The binder covers a surface of a LUD domain-containing protein from Alteromonadales, made up of an exposed strand edge and the helices and loops around it. The binder, a 64-residue miniprotein, pairs its first strand with that edge and lays its helix alongside. All structures and binding outcomes here are predictions from modeled complexes, not measurements.

Target: MSSRDQILQALGQITLPDQPLPVIDVEPNTEDLPGQYEASLAKVGGTLVRVTSLDEIQTYLNDRMEEGGQVMSLVEGLTGNRELNEQAHDLRDVDHTLVSAEFAVAENGAVFIKDTVTGHRVAPYITEHLAAVVKADAIYPTMHQAAPAIDLAPGSHGAFIAGPSKTADIEQALVIGAHGASSMTVFLLS

Starting binder: NDSYYFMIIVIFKDDDDDIRITVVASGDDDDIISFFRSVWYLLYYIRRNGRRRVSSDFYYLDNQ

In silico complex, binder last:
């Protein structure tokens, strides 16, 4: 049995423990969390861009529009040329979508997004190019530290996204008609 | 090196505070260990923190 098969089998057999949470006694490395995140993001095929203002992000969006791209911003204060509409089918031709992320996780390159903040549940998964804004002081070193920060309202959803997804198989798992973004850019706002 | 791993973990909380978790991931064998650690801890944390019902679906994709 391959390591892949062993992991899938174990995940399928997870039950609630009768014991306390496992103690993670390895101290996380908190030195240069932005640098750690950048390295992890690169390993999952993403790109980090360090910025100190929304204006720098607006410049990125303007450049994409000048290249002829369809750009949708779900971030207050940042403007694209494509408006949100009610049907996900109509969003398939959106080239770039910008969202806010609640935090990032240095060990695996993930960002955490919430539909109550982005305003659209499916847009991150149907756009060709995903961009996320996260504050530079909102980086957790590991999933162990990040898990308690998950805060979801009833009827809402959140997602950890680590890297671009390029396969049609994701639409069978997550969202009908979604294939995941082919690129991912994270703006680290300080 | 163009080998990479991706991970998406979707957590949905319904109106009754029941939790559904969908995990989609891809990577080579070395990435699987990192994937396992992250997902296993998160699932344990969520399932332990309440009397909510938690269901989960796992999709591990071959990365071409």
């Amino acid at each position: 049995m391959s390591s892949r098969d062993q992991i899938l089998q174990a995940l399928g057999q997870i039950t609630l423990p009768d014991q306390p949470l496992p103690v993670i006694d390895v101290e996380p490395n908190t030195e240069d969390l932005p640098g750690q995140y950048e390295a992890s993001l690169a390993k999952v095929g993403g790109t980090l861009v360090r910025v100190t203002s929304l204006d720098e992000i607006q410049t990125y969006l303007n450049d994409r529009m000048e290249e002829g791209g369809q750009v949708m911003s779900l971030v207050e204060g940042l403007t694209g040329n494509r408006e949100l509409n009610e049907q996900a089918h109509d969003l398939r031709d959106v080239d770039h979508t910008l969202v806010s992320a609640e935090f990032a996780v240095a060990e695996n390159g993930a960002v955490f997004i919430k539909d109550t903040v982005t305003g659209h549940r499916v847009a991150p998964y149907i756009t060709e190019h995903l961009a996320a804004v996260v504050k530079a002081d909102a980086i957790y070193p590991t999933m162990h530290q990040a898990a308690p920060a998950i805060d979801l309202a009833p009827g809402s959803h959140g997602a950890f996204i680590a890297g671009p997804s390029k396969t049609a198989d994701i639409e069978q798992a997550l969202v009908i008609g979604a294939h995941g973004a082919s690129s991912m850019t994270v703006f680290l706002l300080s | 090196n163009d080998s990479y791993y991706f991970m998406i973990i979707v957590i949905f909380k319904d109106d009754d505070d029941d939790i559904r978790i969908t995990v989609v991931a891809s990577g080579d064998d070395d990435d699987i260990i990192s994937f396992f650690r992250s997902v296993w801890y998160l699932l344990y944390y969520i399932r332990r923190n309440g009397r909510r019902r938690v269901s989960s679906d796992f999709y591990y994709l071959d990365n071409q």

Each round mutates the template, the best design so far, and is judged against it. Mutated residues belong to the binder, and the partners they contact belong to the target.

Round 1 introduces p.Phe12Met/p.Asp62Gln. Phe12 rests against the target's Arg121 and His157, and Asp62 forms a salt bridge with Arg4. No change in affinity is predicted. Methionine keeps both contacts while glutamine gives up the bridge, which therefore seems dispensable.

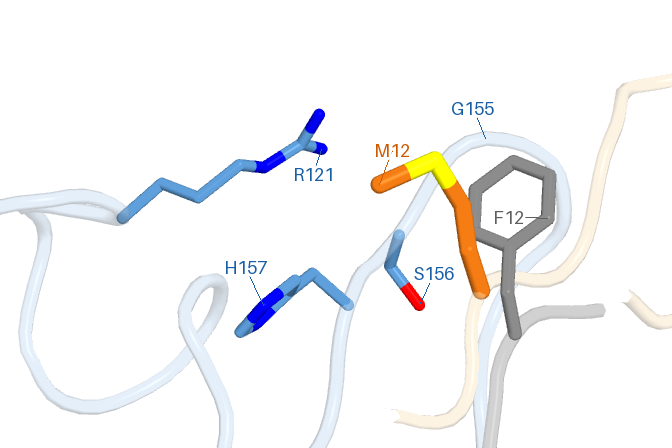
The p.Phe12Met site beside target Arg121 and His157, with the old side chain gray, the new one orange and target residues blue. Throughout, dashed lines are the polar contacts of just the one model drawn; the description keeps to bonds found in a majority of the models.

Round 2, p.Phe12Glu/p.Thr22Ser, changes the same phenylalanine and a threonine that touches Leu174. The computed binding verdict is neutral. Glu12 only grazes Ser156 and His157, and Ser22 only grazes Leu174, suggesting that neither original contact contributes much.

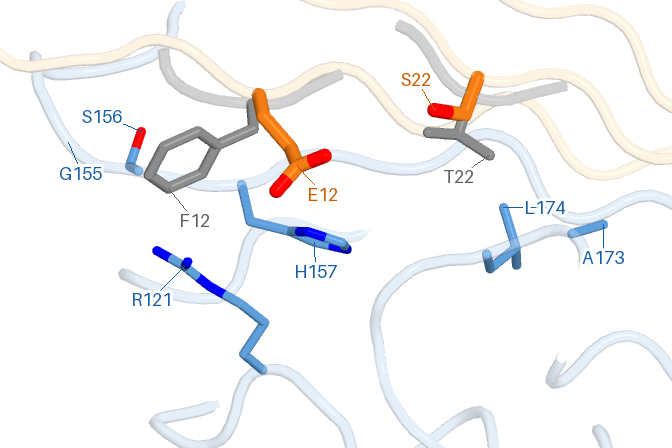
The p.Phe12Glu/p.Thr22Ser sites with target Arg121, His157 and Leu174.

In round 3, p.Phe35Tyr/p.Leu61Val, Phe35 has no steady partner and Leu61 brushes Asp169 and Ile170. The complex is likely no different in strength from the template's. Tyr35 remains unengaged and Val61 meets Thr167, while gains and losses elsewhere may cancel.

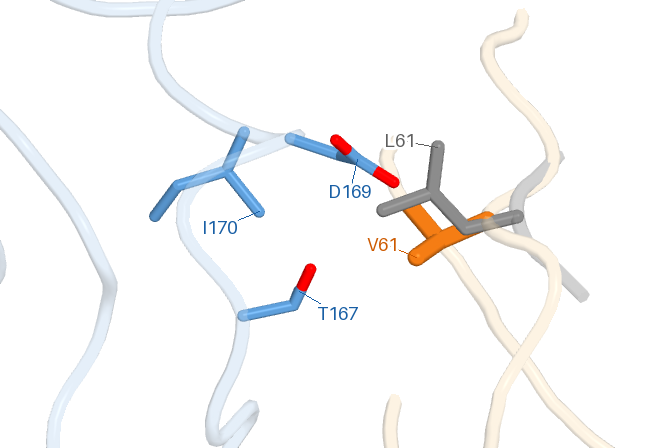
The p.Leu61Val site with target Thr167, Asp169 and Ile170.

Round 4 brings p.Val10Ile/p.Ile32Met. Val10 lies against His157 and Leu174, and Ile32 just reaches Arg4. Predicted affinity is unchanged. Ile10 adds Tyr125 and Met32 finds Leu8, but two contacts elsewhere lapse, perhaps offsetting the extra packing.

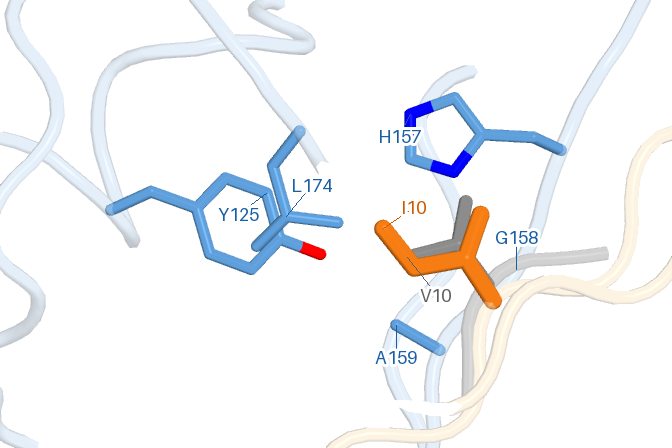
The p.Val10Ile site with target Tyr125, His157 and Leu174.

Round 5, p.Arg37His/p.Trp40Arg, alters the binder's helix, where Arg37 is unpartnered and Trp40 covers the target's Ala10, Leu11 and Ile14. The modeled verdict is neutral. Neither new residue holds a contact, so this template apparently manages without the tryptophan's hydrophobic packing.

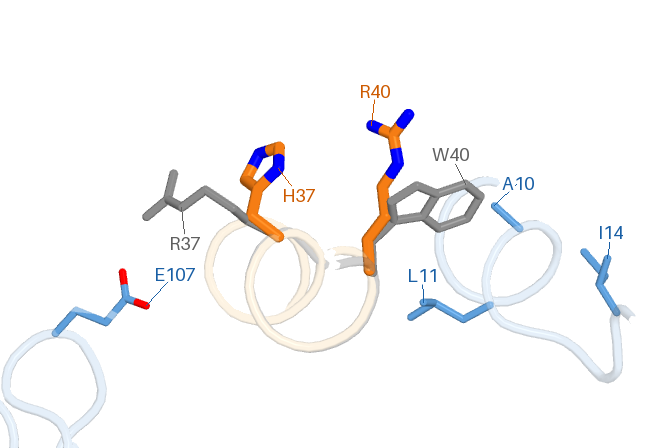
The p.Arg37His/p.Trp40Arg sites with target Ala10, Leu11, Ile14 and Glu107.

Round 6 combines p.Ile8Ala/p.Ile9Glu/p.Leu43Met/p.Tyr60Met. Ile8 touches Leu174, Ile9 pairs backbones with Phe160 and packs against it, Leu43 skims Leu11 and Ile14, and Tyr60 covers Arg4 and Leu8. Binding is likely about as tight as before. The binder sits differently, however: Ala8 is free, Glu9 bridges to Arg121, Met43 meets Leu16, and Met60 adds Ile7. The result thus says little about these positions in the original arrangement.

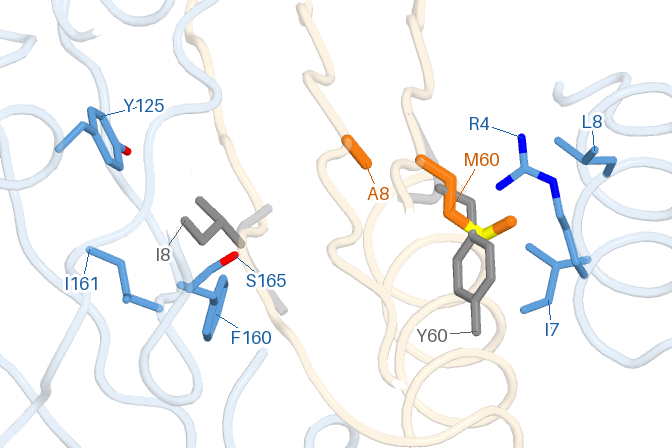
The p.Ile8Ala/p.Tyr60Met sites with target Arg4, Ile7, Leu8, Tyr125 and Phe160.

Round 7 tests p.Val10Glu/p.Tyr41Asp. Val10 contacts His157 and Leu174, while Tyr41 contacts Ile24 and hydrogen-bonds to His144. The prediction is a gain of affinity, and this becomes the template. Glu10 keeps both neighbors and adds a salt bridge with Arg121. Asp41 sits against Met143 and His144, close to the like-charged Glu107, which now pairs with the binder's Arg37. The new salt bridges plausibly help, but neither mutation is tested alone.

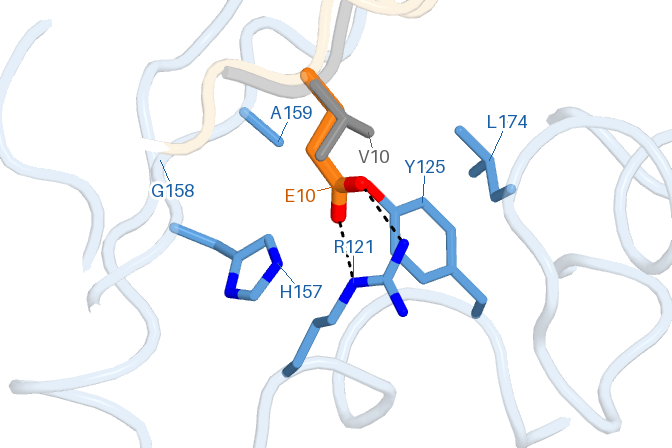
The p.Val10Glu site with target Arg121, Tyr125, His157 and Leu174.

In round 8, p.Phe36Leu/p.Phe58Tyr, both phenylalanines lean on Leu11, and Phe58 also on Gly12. The predicted verdict is neutral. Both replacements still reach Leu11, which seems to accept aliphatic and aromatic partners.

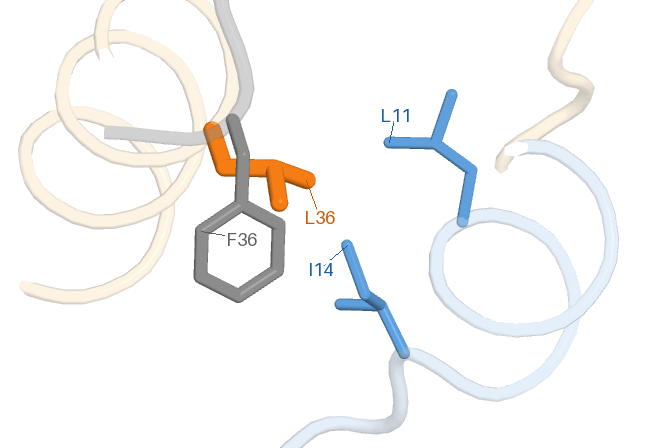
The p.Phe36Leu site with target Leu11 and Ile14.

Round 9 makes p.Tyr5Arg/p.Leu61Val, where Tyr5 touches Val44 and Leu61 touches Asp169. The complex is likely tighter, and both mutations are carried forward. Arg5 retains Val44, and Val61 adds Thr167. Elsewhere, the binder's Asp41 gains a hydrogen bond to His144 and its Arg37 loses Glu107. Val61 brought no gain in round 3, which hints at Arg5, but the template and companion mutation differed.

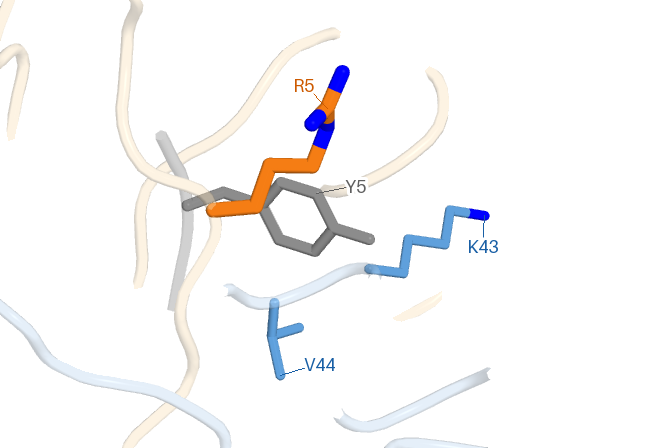
The p.Tyr5Arg site with target Lys43 and Val44.

Round 10 applies p.Ile8Val/p.Tyr60Phe. Ile8 spans Tyr125 and Leu174, and Tyr60 lies on Arg4 and Leu8, hydrogen-bonding to the arginine. No change in affinity is expected. Val8 keeps only Tyr125, and Phe60 packs as before without the hydrogen bond, so the lost methyl and hydroxyl appear to matter little.

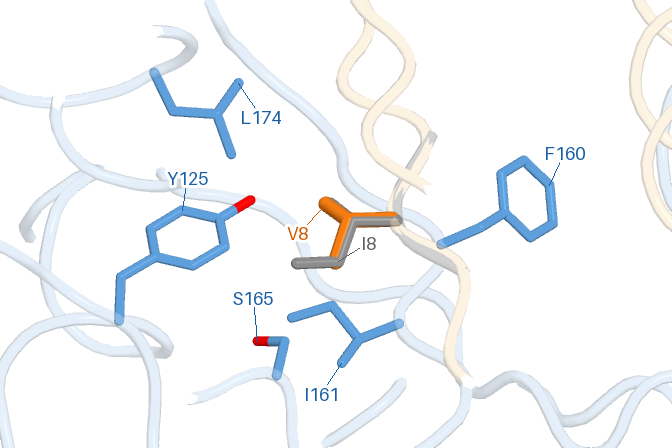
The p.Ile8Val site with target Tyr125, Phe160 and Leu174.

In round 11, p.Phe12Glu/p.Ser56Asp, Phe12 lies along Gly155, Ser156 and His157, and Ser56 grazes Leu11. The computed verdict is unfavorable. Glu12 retains only glancing contacts, and Asp56 has none. Since Glu12 was tolerated in round 2, the cost may come from a charge near the hydrophobic Leu11, or from the changed template.

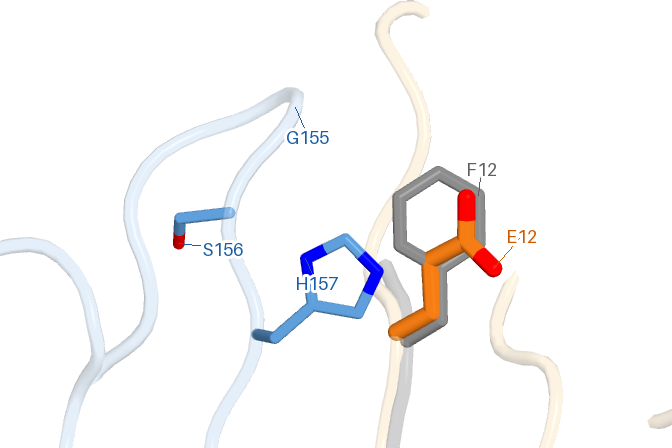
The p.Phe12Glu site with target Gly155, Ser156 and His157.

Round 12 introduces p.Asp31Tyr/p.Ser38Asp/p.Ile46Phe/p.Arg51Gly. Of these residues, only Ser38 has a steady partner, through a hydrogen bond to Asn108. The complex is likely tighter than the template's, and all four mutations are adopted. Tyr31 reaches Val44, Phe46 reaches Ile150, and Asp38 keeps the hydrogen bond while adding Met143; Gly51 touches nothing. The binder's Asp41 also no longer crowds Glu107, though it loses its bond to His144. Broader hydrophobic coverage is a reasonable explanation, but the credit cannot be divided.

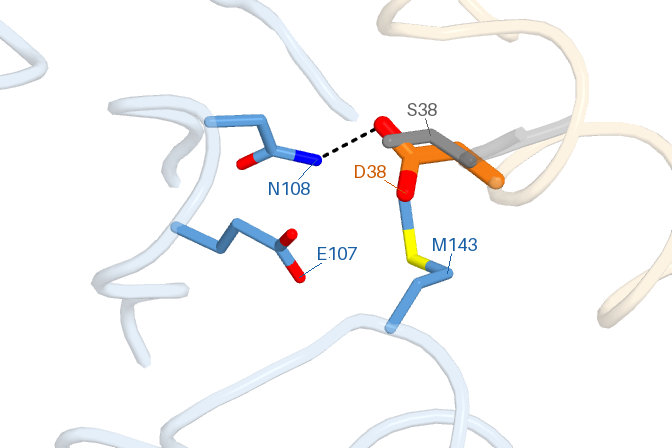
The p.Ser38Asp site with target Glu107, Asn108 and Met143.

Round 13 tries p.Lys13Glu/p.Leu42Glu/p.Leu43Met/p.Phe46Tyr. Lys13 packs against Leu152 and Pro154 and hydrogen-bonds to the backbone of Leu152, Gly155 and Ser156. Leu42 nestles among Met143, Ala147 and Phe160, Leu43 touches Leu16, and Phe46 touches Ile150. A large loss of affinity is predicted. The binder cannot be placed reliably, so its new contacts are unknown. Burying a charge in Leu42's nonpolar site would be costly, and glutamate cannot donate side-chain hydrogen bonds as lysine can; either may contribute.

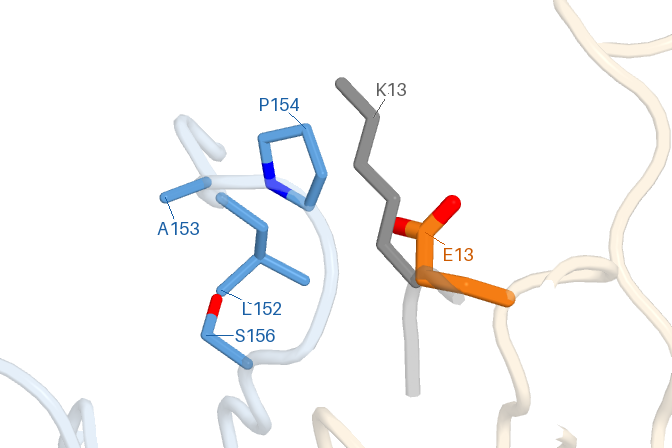
The p.Lys13Glu site, laid onto the template's pose, with target Leu152, Pro154 and Ser156.

Round 14, p.Asp14Tyr/p.Leu42Met/p.Phe46Leu/p.Phe58Met, revisits Leu42 and Phe46, along with Asp14, which skims Pro154 and Gly155, and Phe58, which covers Leu8 and Leu11. The modeled verdict is strongly unfavorable. Met42 contacts Ile150 and Phe160 but loses Met143 and Ala147, and Leu46 scarcely reaches Ile150. Tyr14 bonds backbone to backbone with Gly155, and Met58 keeps both partners. A poorer fit of the binder's helix may be responsible, implying that shape matters as well as hydrophobicity.

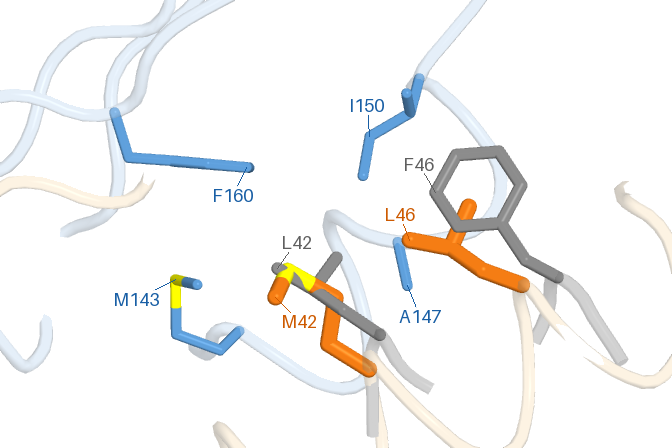
The p.Leu42Met/p.Phe46Leu sites with target Met143, Ala147, Ile150 and Phe160.

In round 15, p.Phe12Val/p.Arg48Asp, Phe12 still lines Gly155 through His157, while Arg48 now lacks a steady partner. The complex is likely as tight as the template's. Val12 keeps only His157 and Asp48 stays free, suggesting that neither the ring nor the positive charge is needed.

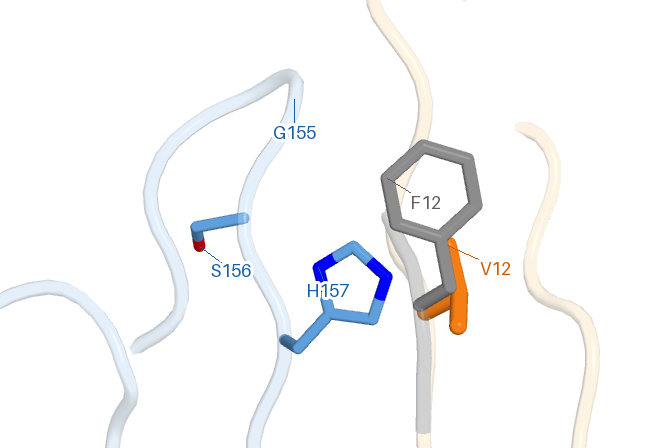
The p.Phe12Val site with target Gly155, Ser156 and His157.

Round 16 makes p.Ile11Gln/p.Phe12Gly/p.Asp14Tyr/p.Val61Asn. Ile11 packs against Leu152 and Phe160 and pairs backbones with Gly158. Phe12 and Asp14 lie by Gly155, and Val61 touches Thr167 and Asp169. Predicted affinity falls sharply. The binder shifts: Gln11 leaves Phe160 and pairs with Gly155 and Ser156, Gly12 bonds to Gly155, Tyr14 is free, and Asn61 only brushes Asp169. The binder's Arg5 replaces its Met7 opposite Ala162. The strand appears to have slipped register, perhaps because it loses a hydrophobic anchor and gains a flexible glycine.

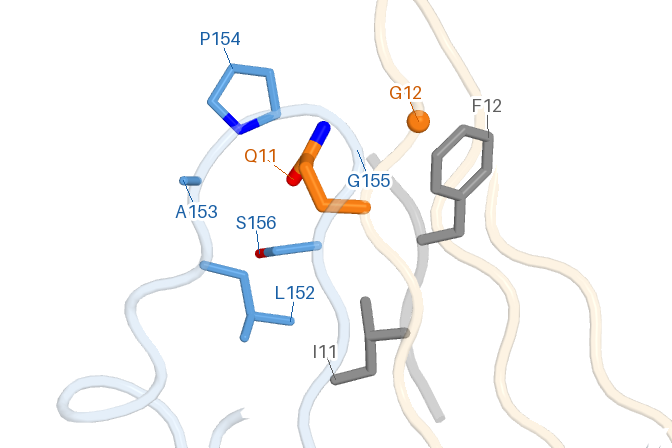
The p.Ile11Gln/p.Phe12Gly sites, with the old binder laid onto the new pose, beside target Leu152 through Ser156.

Round 17 combines p.Glu10Lys/p.Phe12Glu/p.Phe36Gln/p.Asp38Glu. Glu10 bridges to Arg121 and hydrogen-bonds to Tyr125, Phe12 lines Gly155 through His157, Phe36 touches Leu11, and Asp38 engages Asn108 and Met143. The computed verdict is neutral. Lys10 packs against His157 and Leu174, as glutamate did, and bonds to the Leu174 backbone. Glu12 keeps His157, Gln36 keeps Leu11, and Glu38 keeps both partners despite approaching Glu107. The salt bridge at position 10 thus seems replaceable, tempering the interpretation of round 7.

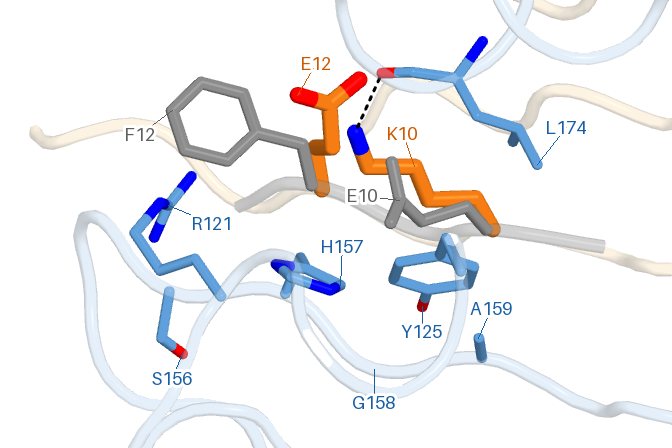
The p.Glu10Lys/p.Phe12Glu sites with target Arg121, Tyr125, His157 and Leu174.

Round 18 applies p.Phe12Val/p.Trp40Glu/p.Arg47Lys/p.Asn63Ser. Phe12 contacts Gly155 through His157, Trp40 now covers Ile14, Pro17 and Leu21, Arg47 touches Leu16, and Asn63 skims Thr167. The complex is likely much looser. The binder moves, leaving Glu40 and Ser63 unpartnered and Val12 and Lys47 with only faint contacts. Val12 was tolerated in round 15, so suspicion falls on the acid replacing tryptophan at a hydrophobic patch. Arginine was accepted there in round 5, however, so the cause may depend on charge or template, or lie with the other mutations.

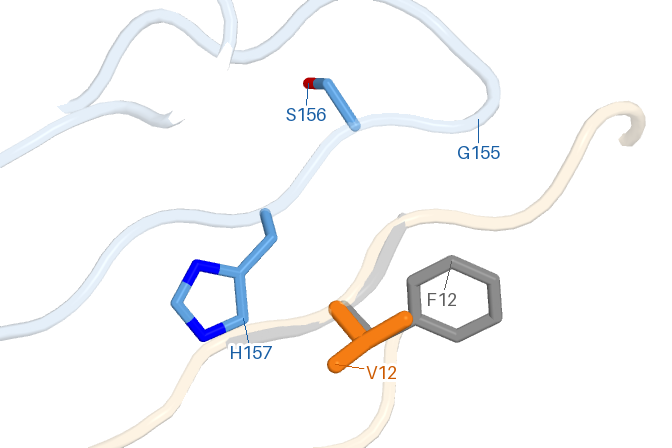
The p.Phe12Val site with target Gly155, Ser156 and His157.

The best design is the round 12 template, which accumulates the mutations of rounds 7, 9 and 12. It is predicted to bind far better than the starting binder, with a confidently modeled interface.

Final binder: NDSYRFMIIEIFKDDDDDIRITVVASGDDDYIISFFRDVWDLLYYFRRNGGRRVSSDFYYVDNQ

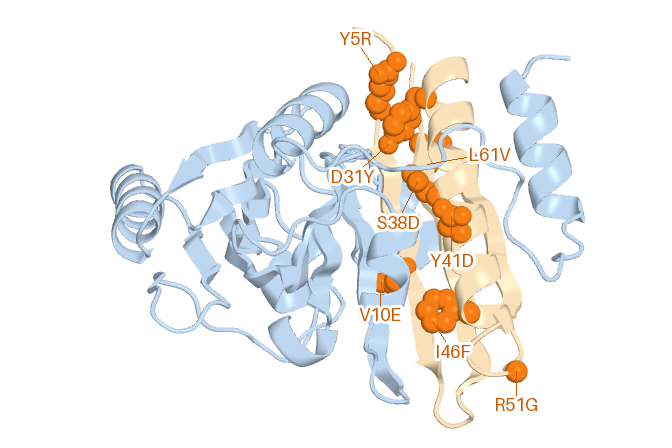
The final complex, with the target pale blue, the binder pale orange and side chains that differ from the start as orange spheres.

For this target, the predictions favor a strand held in register, with binder Met7, Ile9, Ile11 and Lys13 pairing along the target's edge from Ala162 back to Gly155. They favor hydrophobic side chains at binder positions 9 and 11 against Phe160, and a helix presenting Leu42 to Met143, Ala147 and Phe160, with Phe46 on Ile150. Binder Tyr31 on Val44, Trp40 on the Ile14 patch, and aromatic residues at 58 and 60 on the target's first helix extend the coverage. Binder position 10 accepts a long side chain of either charge, 38 suits a hydrogen-bonding partner for Asn108, and 12 and 36 allow considerable variety.

The changes to avoid, each seen only in combination, are acids at binder positions 13, 40, 42 and 56, glutamine at 11 with glycine at 12, tyrosine at 14, and reshaping of the Leu42 and Phe46 pair.